Fitting a nanobody to a Micromonospora carrier domain

A surface that mixes greasy side chains with charged and polar groups poses a chemical problem: a binder must cover the hydrocarbon without stranding polar atoms away from water. The target here, a carrier domain-containing protein from Micromonospora, presents such a mixture across helix, loop and strand. Every structure and binding verdict below is a prediction from a modeled interface, not a measurement.

Target sequence: MTTVDATRSEIVSRVTQWARDVFHAPAAEVDETTVLMDIEGADSIRMLHLLGRLEAHYGVVLMAEDTWVPATVGELAEDLRQAVGRRPVDG

Starting nanobody: EVQLVESGGGLVQAGGFLRLSCELRGSIFGYATMAWFRQAPGKEREFVAGMNDDPLFTEFVKGRFTISRDNAKSTVYLQMSSLKPEDTAIYFCARGTFGSSDGHFKMWFYWGRGTQVTVSS

Structure prediction before any mutation:
């Protein structure tokens, strides 16, 4: 069994794609510097949806009780990359 | 102290209906973003539905589920219909409070203990 691909570039691409999908903004201009809550259609509920989907995909925890959520796509991707690197491969 | 108390879970046959409740205690209900997540055996927790204090702002992953709130009772509900065995999971209520400062976005999460939903074929 191989681990989920967790290069920073792959994670940026996935966050971008899923933000467009979850925020219902398929034409949104999104790159690493984009503030997530500035993307068309973003709101607090859809942000929870996006974070939950990413948690499920990468097998990590993003929504701890006293956690800062990064503002930009790139910052979130870096947090995900680091969290995947700390995750046990075989439990 | 903030507490989330889920109820309404149980065993139901496929095609059935359940209404889950989540009561928020110890905080102001009307300003919170409330959401339901679920975790099936061997799976990661996933988002199901959410809403905030504006009834136009709701989000669902499953079209068979409806979220609503009763502010007088500080309670959010998940109405589940046409239940399938794949919906078997522990359902968690979550409360998110959001703020920003200098472009940073912060969320504070509170989680309930969960209520079991089991759907038999």
């Amino acid at each position: 069994m191989t681990t989920v691909d967790a290069t920073r570039s792959e994670i940026v691409s996935r966050v971008t794609q899923w933000a467009r999908d979850v925020f219902h903004a398929p034409a949104a201009e999104v790159d690493e510097t984009t503030v997530l809550m500035d993307i068309e259609g973003a709101d607090s509920i859809r942000m929870l949806h996006l974070l939950g989907r990413l948690e499920a995909h990468y097998g990590v925890v993003l929504m701890a009780e006293d956690t800062w959520v990064p503002a930009t796509v790139g910052e979130l991707a870096e947090d995900l990359r680091q969290a995947v690197g700390r995750r046990p491969v075989d439990g | 102290e903030v507490q989330l108390v889920e109820s309404g879970g149980g065993l139901v046959q496929a095609g059935g209906f359940l209404r889950l409740s989540c009561e928020l205690r110890g905080s102001i209900f009307g300003y919170a973003t409330m959401a339901w997540f679920r975790q099936a055996p061997g799976k990661e927790r996933e988002f199901v539905a959410g809403m905030n204090d504006d009834p136009l702002f709701t989000e669902f992953v499953k079209g068979r589920f409806t979220i609503s709130r009763d502010n007088a009772k500080s309670t959010v509900y998940l109405q589940m219909s046409s239940l399938k065995p794949e919906d078997t999971a522990i359902y968690f209520c979550a409360r998110g409070t959001f703020g920003s400062s200098d472009g940073h976005f912060k969320m504070w999460f509170y989680w309930g203990r969960g209520t079991q939903v089991t759907v038999s074929s």

Numbering runs sequentially along each chain and follows no antibody scheme. Mutations are always in the nanobody, and each round is compared with the parent, the best design so far.

Round 1 tries G50N+F105Y. G50 in CDR2 grazes target I45, and F105 in CDR3 rests on target M37. Computed binding goes down sharply, and no reliable complex emerges. Asparagine may crowd a space that glycine leaves open, but the two mutations cannot be separated.

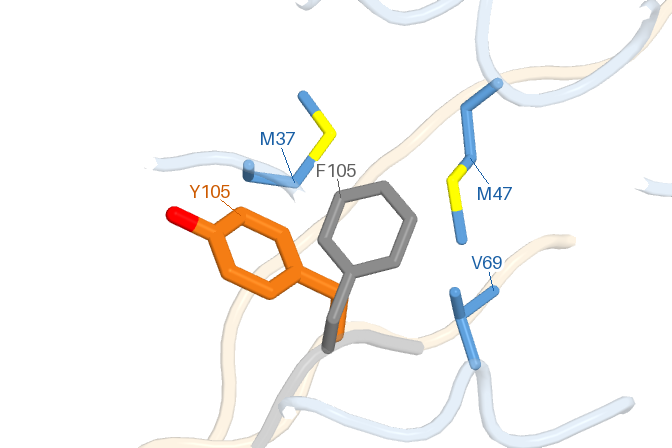
F105Y is shown with the old side chain in gray, the new one in orange, and target M37, M47 and V69 in blue. Throughout, dashed lines are the polar contacts of just the one model drawn; some don't hold up in repeat predictions, and the text doesn't count them.

Round 2 makes D54E+T58M in CDR2, where D54 has no lasting target contact and T58 brushes target I45. The pair is predicted to strengthen binding and enters the parent. Neither new side chain holds the target steadily. Elsewhere, binder N52 gains a hydrogen bond to target S44, while binder E59 leaves target I45. The benefit may be indirect, through the way the loop settles.

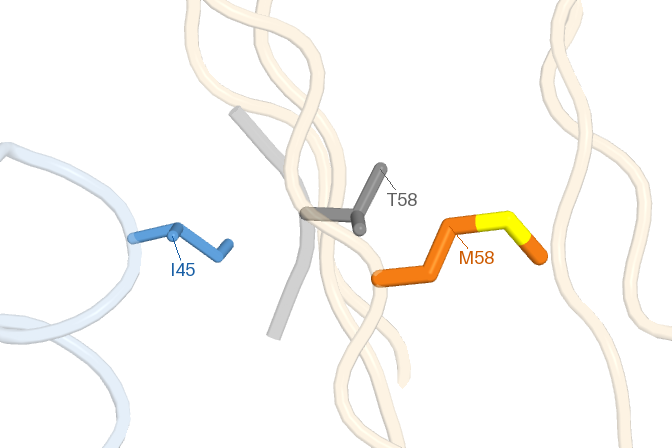
T58M is shown beside target I45.

Round 3 tests M51W+F57Q+M107I. In CDR2, M51 skims target I45 and F57 lies against target D43 and I45. In CDR3, M107 touches target M47 and shares a backbone hydrogen bond with target V69. The variant is inferior by the score. W51 stays marginal, Q57 loses contact, and I107 touches V69 without the hydrogen bond, although binder F109 gains target T67. Lost aromatic cover and lost backbone pairing are both plausible costs.

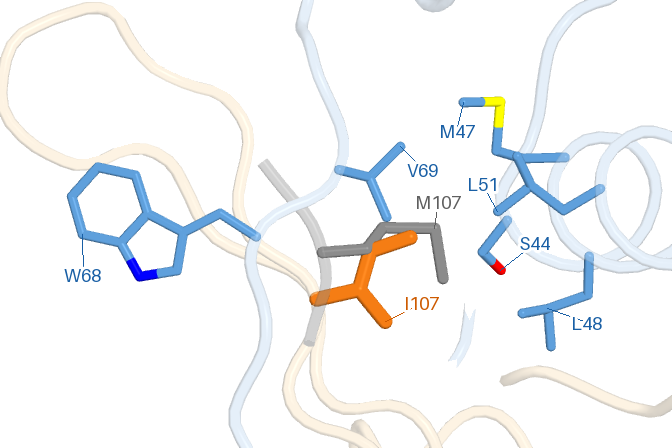
M107I is shown with target M47, L48, W68 and V69.

Round 4 puts F98Y+H104W into CDR3. F98 leans on target S44, while H104 has no regular partner on the target. Computed binding goes down. Y98 now meets target M37 instead, and W104 remains unengaged. The hydroxyl may redirect the ring at position 98, though either mutation could be responsible.

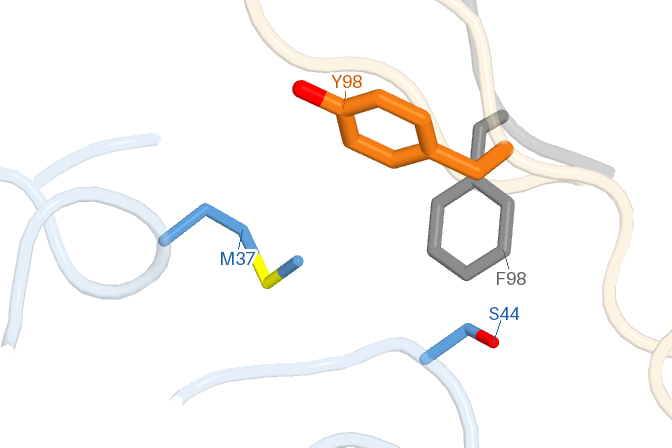
F98Y is shown with target M37 and S44.

Round 5 makes E59L, replacing a CDR2 glutamate that hydrogen-bonds to target H49. The mutation is predicted to weaken binding. Leucine finds no stable contact, and binder F109 also parts from target L51. A hydrocarbon side chain cannot accept a hydrogen bond from histidine, which probably contributes to the loss.

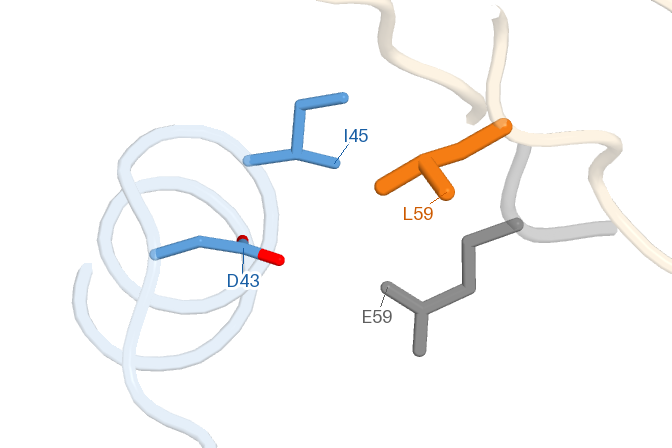
E59L is shown near target D43 and I45, with the old binder laid onto the new pose.

Round 6 combines E59A+F98I, altering the binder's partners for target H49 and S44, respectively. By the score, the result is inferior to the parent. I98 still reaches S44, but A59 holds nothing. This agrees with a useful polar contact at position 59, although the smaller side chain at 98 may cost something too.

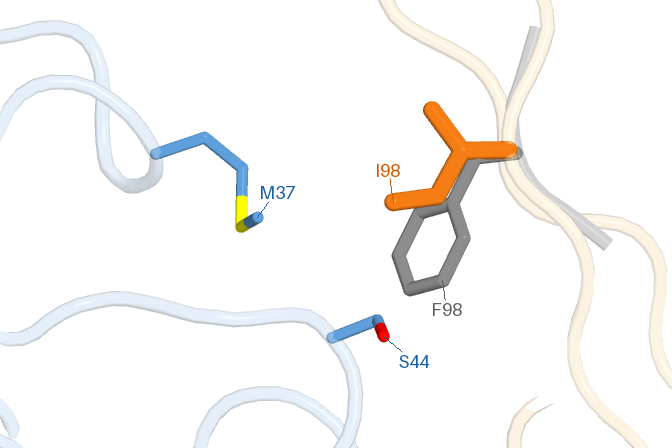
F98I is shown with target M37 and S44.

Round 7 tests F109Y. This CDR3 phenylalanine sits among target L48, L51, M63 and V69, all nonpolar. Computed binding goes down steeply, and the nanobody can no longer be placed with confidence. Tyrosine adds only a hydroxyl, so the likely reason is that this hydrophobic patch offers it neither room nor a hydrogen bond to repay the loss of water.

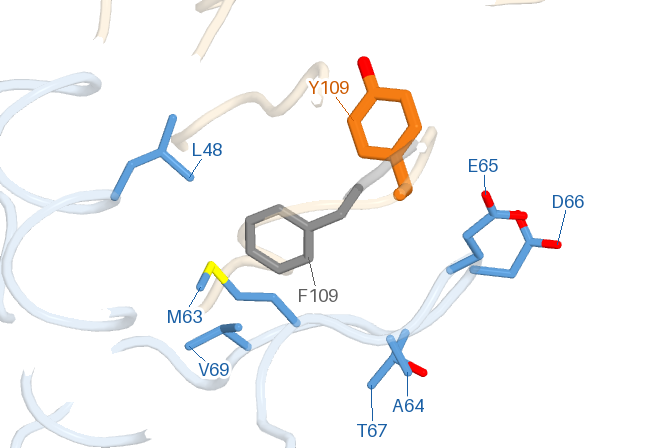
F109Y, laid onto the earlier design's pose, is shown with target L48, M63, T67 and V69.

Round 8 introduces K106Y+M107F+F109Q in CDR3. K106 lies along target W68, M107 engages target M47 and the V69 backbone, and F109 occupies the nonpolar patch. The variant is far inferior by the score and yields no trustworthy pose. Polar glutamine probably suits that patch poorly, but the two added rings may also interfere.

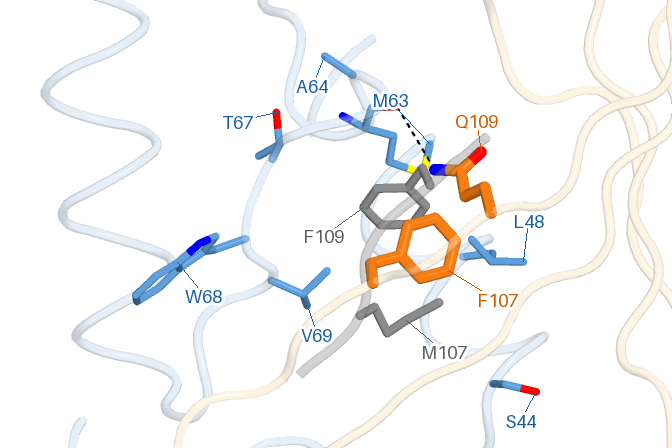
F109Q and M107F are shown with target L48, M63, W68 and V69.

Round 9 tries F105Y+F109W, changing the rings that cover target M37 and the patch around target L48. Together they are predicted to weaken binding. Y105 keeps M37, but W109 retains only L48, and binder W111 loses target M63. The larger indole seems to seat less well than a phenyl ring. Tyrosine at 105, also present in round 1, is at least compatible with a modeled complex.

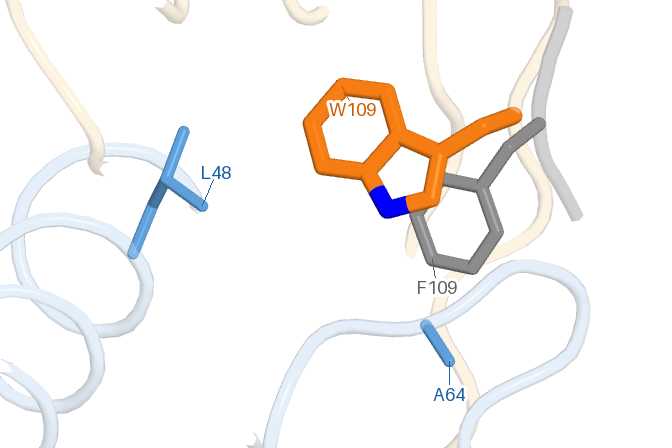
F109W is shown with target L48 and A64, with the old binder laid onto the new pose.

Round 10 makes A35I+G50R+F109I. A35 in CDR1 and G50 lie at the edge of contact with target L48 and I45, respectively, while F109 covers the nonpolar patch. Computed binding goes down a long way, leaving no dependable structure to inspect. Enlarging two small residues while removing a ring may spoil the fit in several places at once.

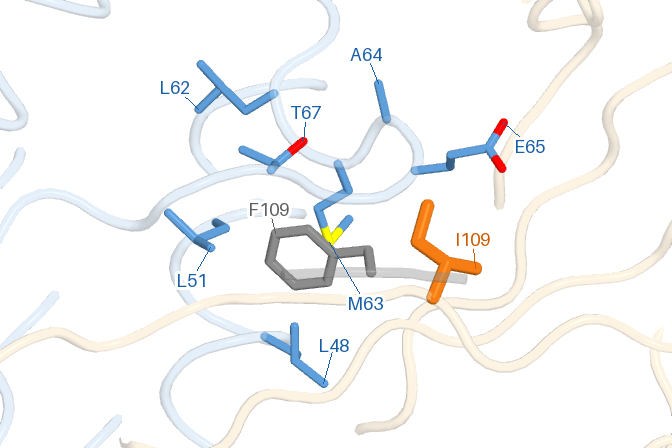
F109I is shown with target L48, L51, M63 and T67.

Round 11 tests G50R+G99R+M107I. G50 grazes target I45, G99 in CDR3 has no steady partner, and M107 meets target M47 and the V69 backbone. The combination is inferior by the score. In a shifted pose, R50 forms a salt bridge with target E55 and touches target M63, while I107 pairs with the backbone of target D66 and T67. Binder T33, however, loses its hold on target S44 and L48. The new contacts apparently fail to repay what the rearrangement costs.

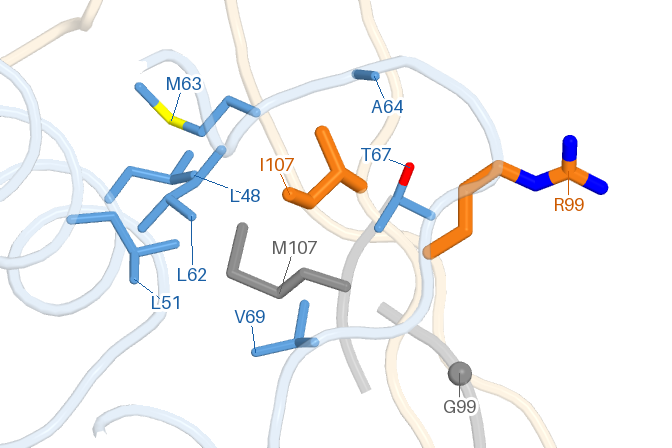
M107I and G99R are shown with target L48, M63, A64, T67 and V69.

Round 12 isolates F109W, at the ring that contacts target L48, L51, M63 and V69. It is predicted to weaken binding. Tryptophan keeps L48 and M63 but gives up the others. Binder H104 and W108 pick up target W68 and D66, while binder T33 and E44 lose target L48 and G59. The extra bulk probably nudges the interface out of its closer fit.

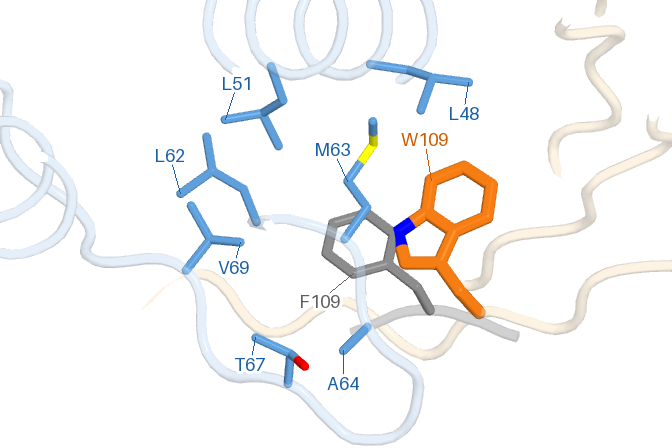
F109W is shown with target L48, L51, M63 and V69.

Round 13 introduces T33D+N52S+G96V, one mutation in each CDR. T33 hydrogen-bonds to target S44 and touches target I45 and L48, N52 also bonds to S44, and G96 makes no lasting contact. Computed binding goes up, and this becomes the parent. D33 keeps S44 and I45, S52 bonds to target D43 and touches I45, and V96 reaches L48.

The pose shifts as well. Binder D53 gains a salt bridge to target R46 and binder E54 a hydrogen bond to target H24. In the framework, E44 moves to target V61 and R45 loses its bridge to target E55. Valine against leucine and a richer polar network around CDR2 could both help, but no single mutation can take the credit.

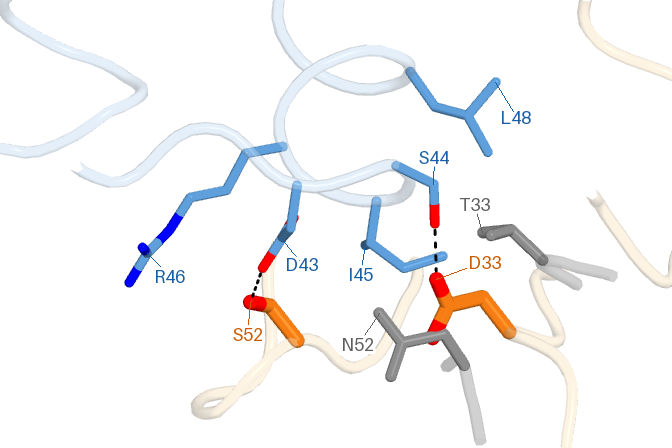
T33D and N52S are shown with target D43, S44, I45, R46 and L48.

Round 14 tries A35N+S101D+K106L. A35 skims target I45 and L48, S101 in CDR3 brushes target W68, and K106 lies against that same tryptophan. The variant is inferior by the score. N35 remains peripheral, D101 loses contact, and L106 trades W68 for target D66 and T67. The bond from binder E54 to target H24 also disappears. Lysine's long chain can cover an aromatic face, so uncovering W68 may be part of the cost.

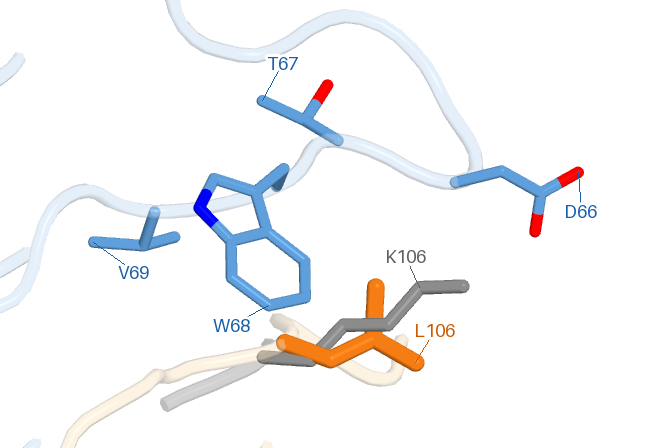
K106L is shown with target D66, T67, W68 and V69.

Round 15 makes D33S+F109W. D33 bonds to target S44 and touches target I45, and in this parent F109 contacts only target L48. Computed binding goes down. S33 preserves the aspartate's contacts, W109 adds target M63, and binder F105 gains target P70. The contacts do not explain the decline, though it matches the earlier results with tryptophan at 109.

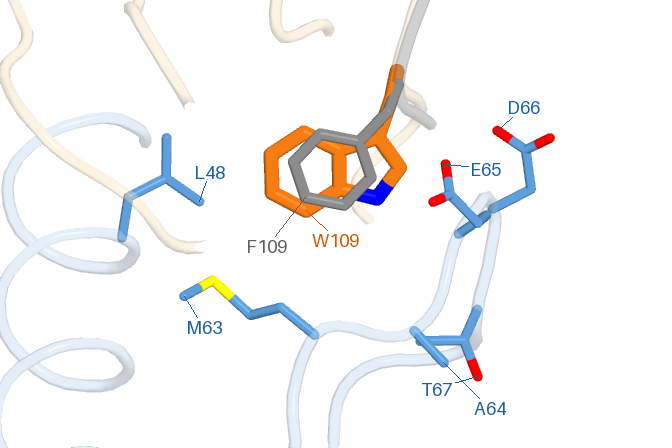
F109W is shown with target L48, M63, A64 and T67.

Round 16 tests H104W, at a histidine that now rests on target W68. The mutation is predicted to strengthen binding and is carried forward. Tryptophan spreads across target W68, V69 and P70, and its broad ring likely buries more nonpolar surface. The same mutation was part of a losing pair in round 4, when it came with F98Y and position 104 was unengaged. Either the companion mutation or the earlier pose could account for the difference.

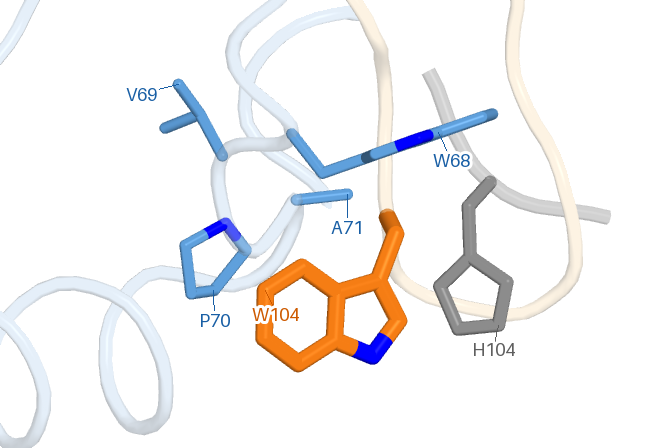
H104W is shown with target W68, V69, P70 and A71.

Round 17 combines S101R+M107L. S101 touches target W68, while M107 now contacts target L51 and M63 and pairs with the backbone of target T67. Computed binding goes down. R101 finds no stable partner, L107 touches target V69 in place of methionine's contacts, and binder R45 loses a salt bridge to target E65. Flexible, unbranched methionine may fit here better than leucine, though the arginine could share the blame.

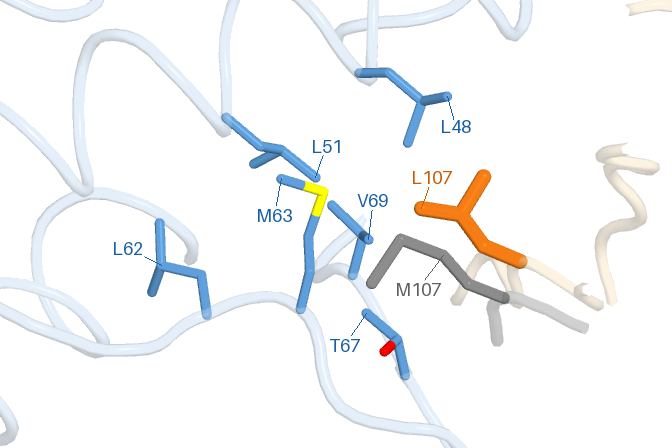
M107L is shown with target L51, M63, T67 and V69.

Round 18 tries W104F+W108S in CDR3. W104 covers target W68, V69 and P70, whereas W108 only grazes target D66. The pair is predicted to weaken binding. F104 scarcely reaches W68, and the salt bridges from binder R45 and D53 to target E65 and R46 disappear. The smaller ring probably cannot span the same surface, although W108 may also matter by supporting the loop.

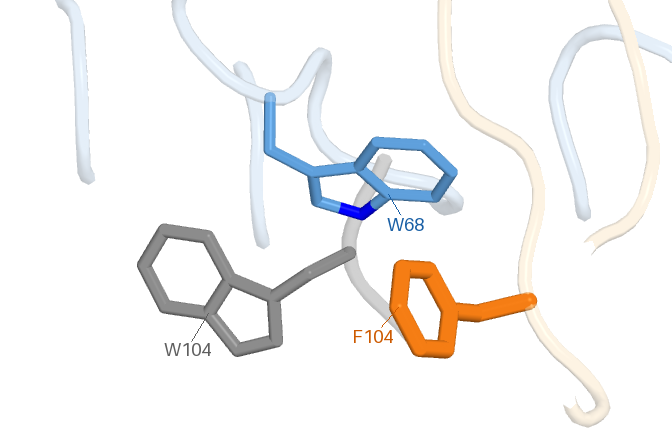
W104F is shown beside target W68, with the old binder laid onto the new pose.

The best design is the one from round 16, carrying T33D+N52S+D54E+T58M+G96V+H104W. It is far superior to the start by the score, and its interface is predicted with confidence.

Final nanobody: EVQLVESGGGLVQAGGFLRLSCELRGSIFGYADMAWFRQAPGKEREFVAGMSDEPLFMEFVKGRFTISRDNAKSTVYLQMSSLKPEDTAIYFCARVTFGSSDGWFKMWFYWGRGTQVTVSS

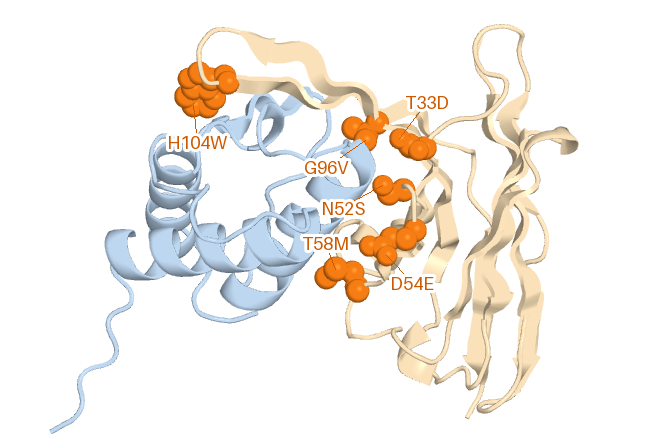
The whole final complex is shown with the target in pale blue, the binder in pale orange, and side chains that differ from the start as orange spheres.

The predictions favor a binder that covers target L48, L51 and M63 with closely fitted nonpolar side chains, supplied here by framework F37 and F47 and by V96, M107 and F109 in CDR3. Position 109 prefers phenylalanine, since either an added hydroxyl or a larger ring is enough to lower computed binding. Along target T67 to A71, the favored arrangement has backbone hydrogen bonds from binder G103, F105 and M107, with binder S101, W104 and K106 gathered around target W68. Tryptophan at 104 is the only gain traced to a single mutation.

At the polar edge, the modeled interface pairs binder S52 with target D43, acidic binder D53 and E54 with target R46, and binder R45 with target E65. A hydrogen-bonding glutamate at binder position 59 is also favored, at least in the earlier pose. The predictions argue against polarity or extra bulk at position 109. More tentatively, because these changes were never tested alone, they argue against enlarging binder A35 or G50, replacing binder M107, or drawing CDR3 away from target W68.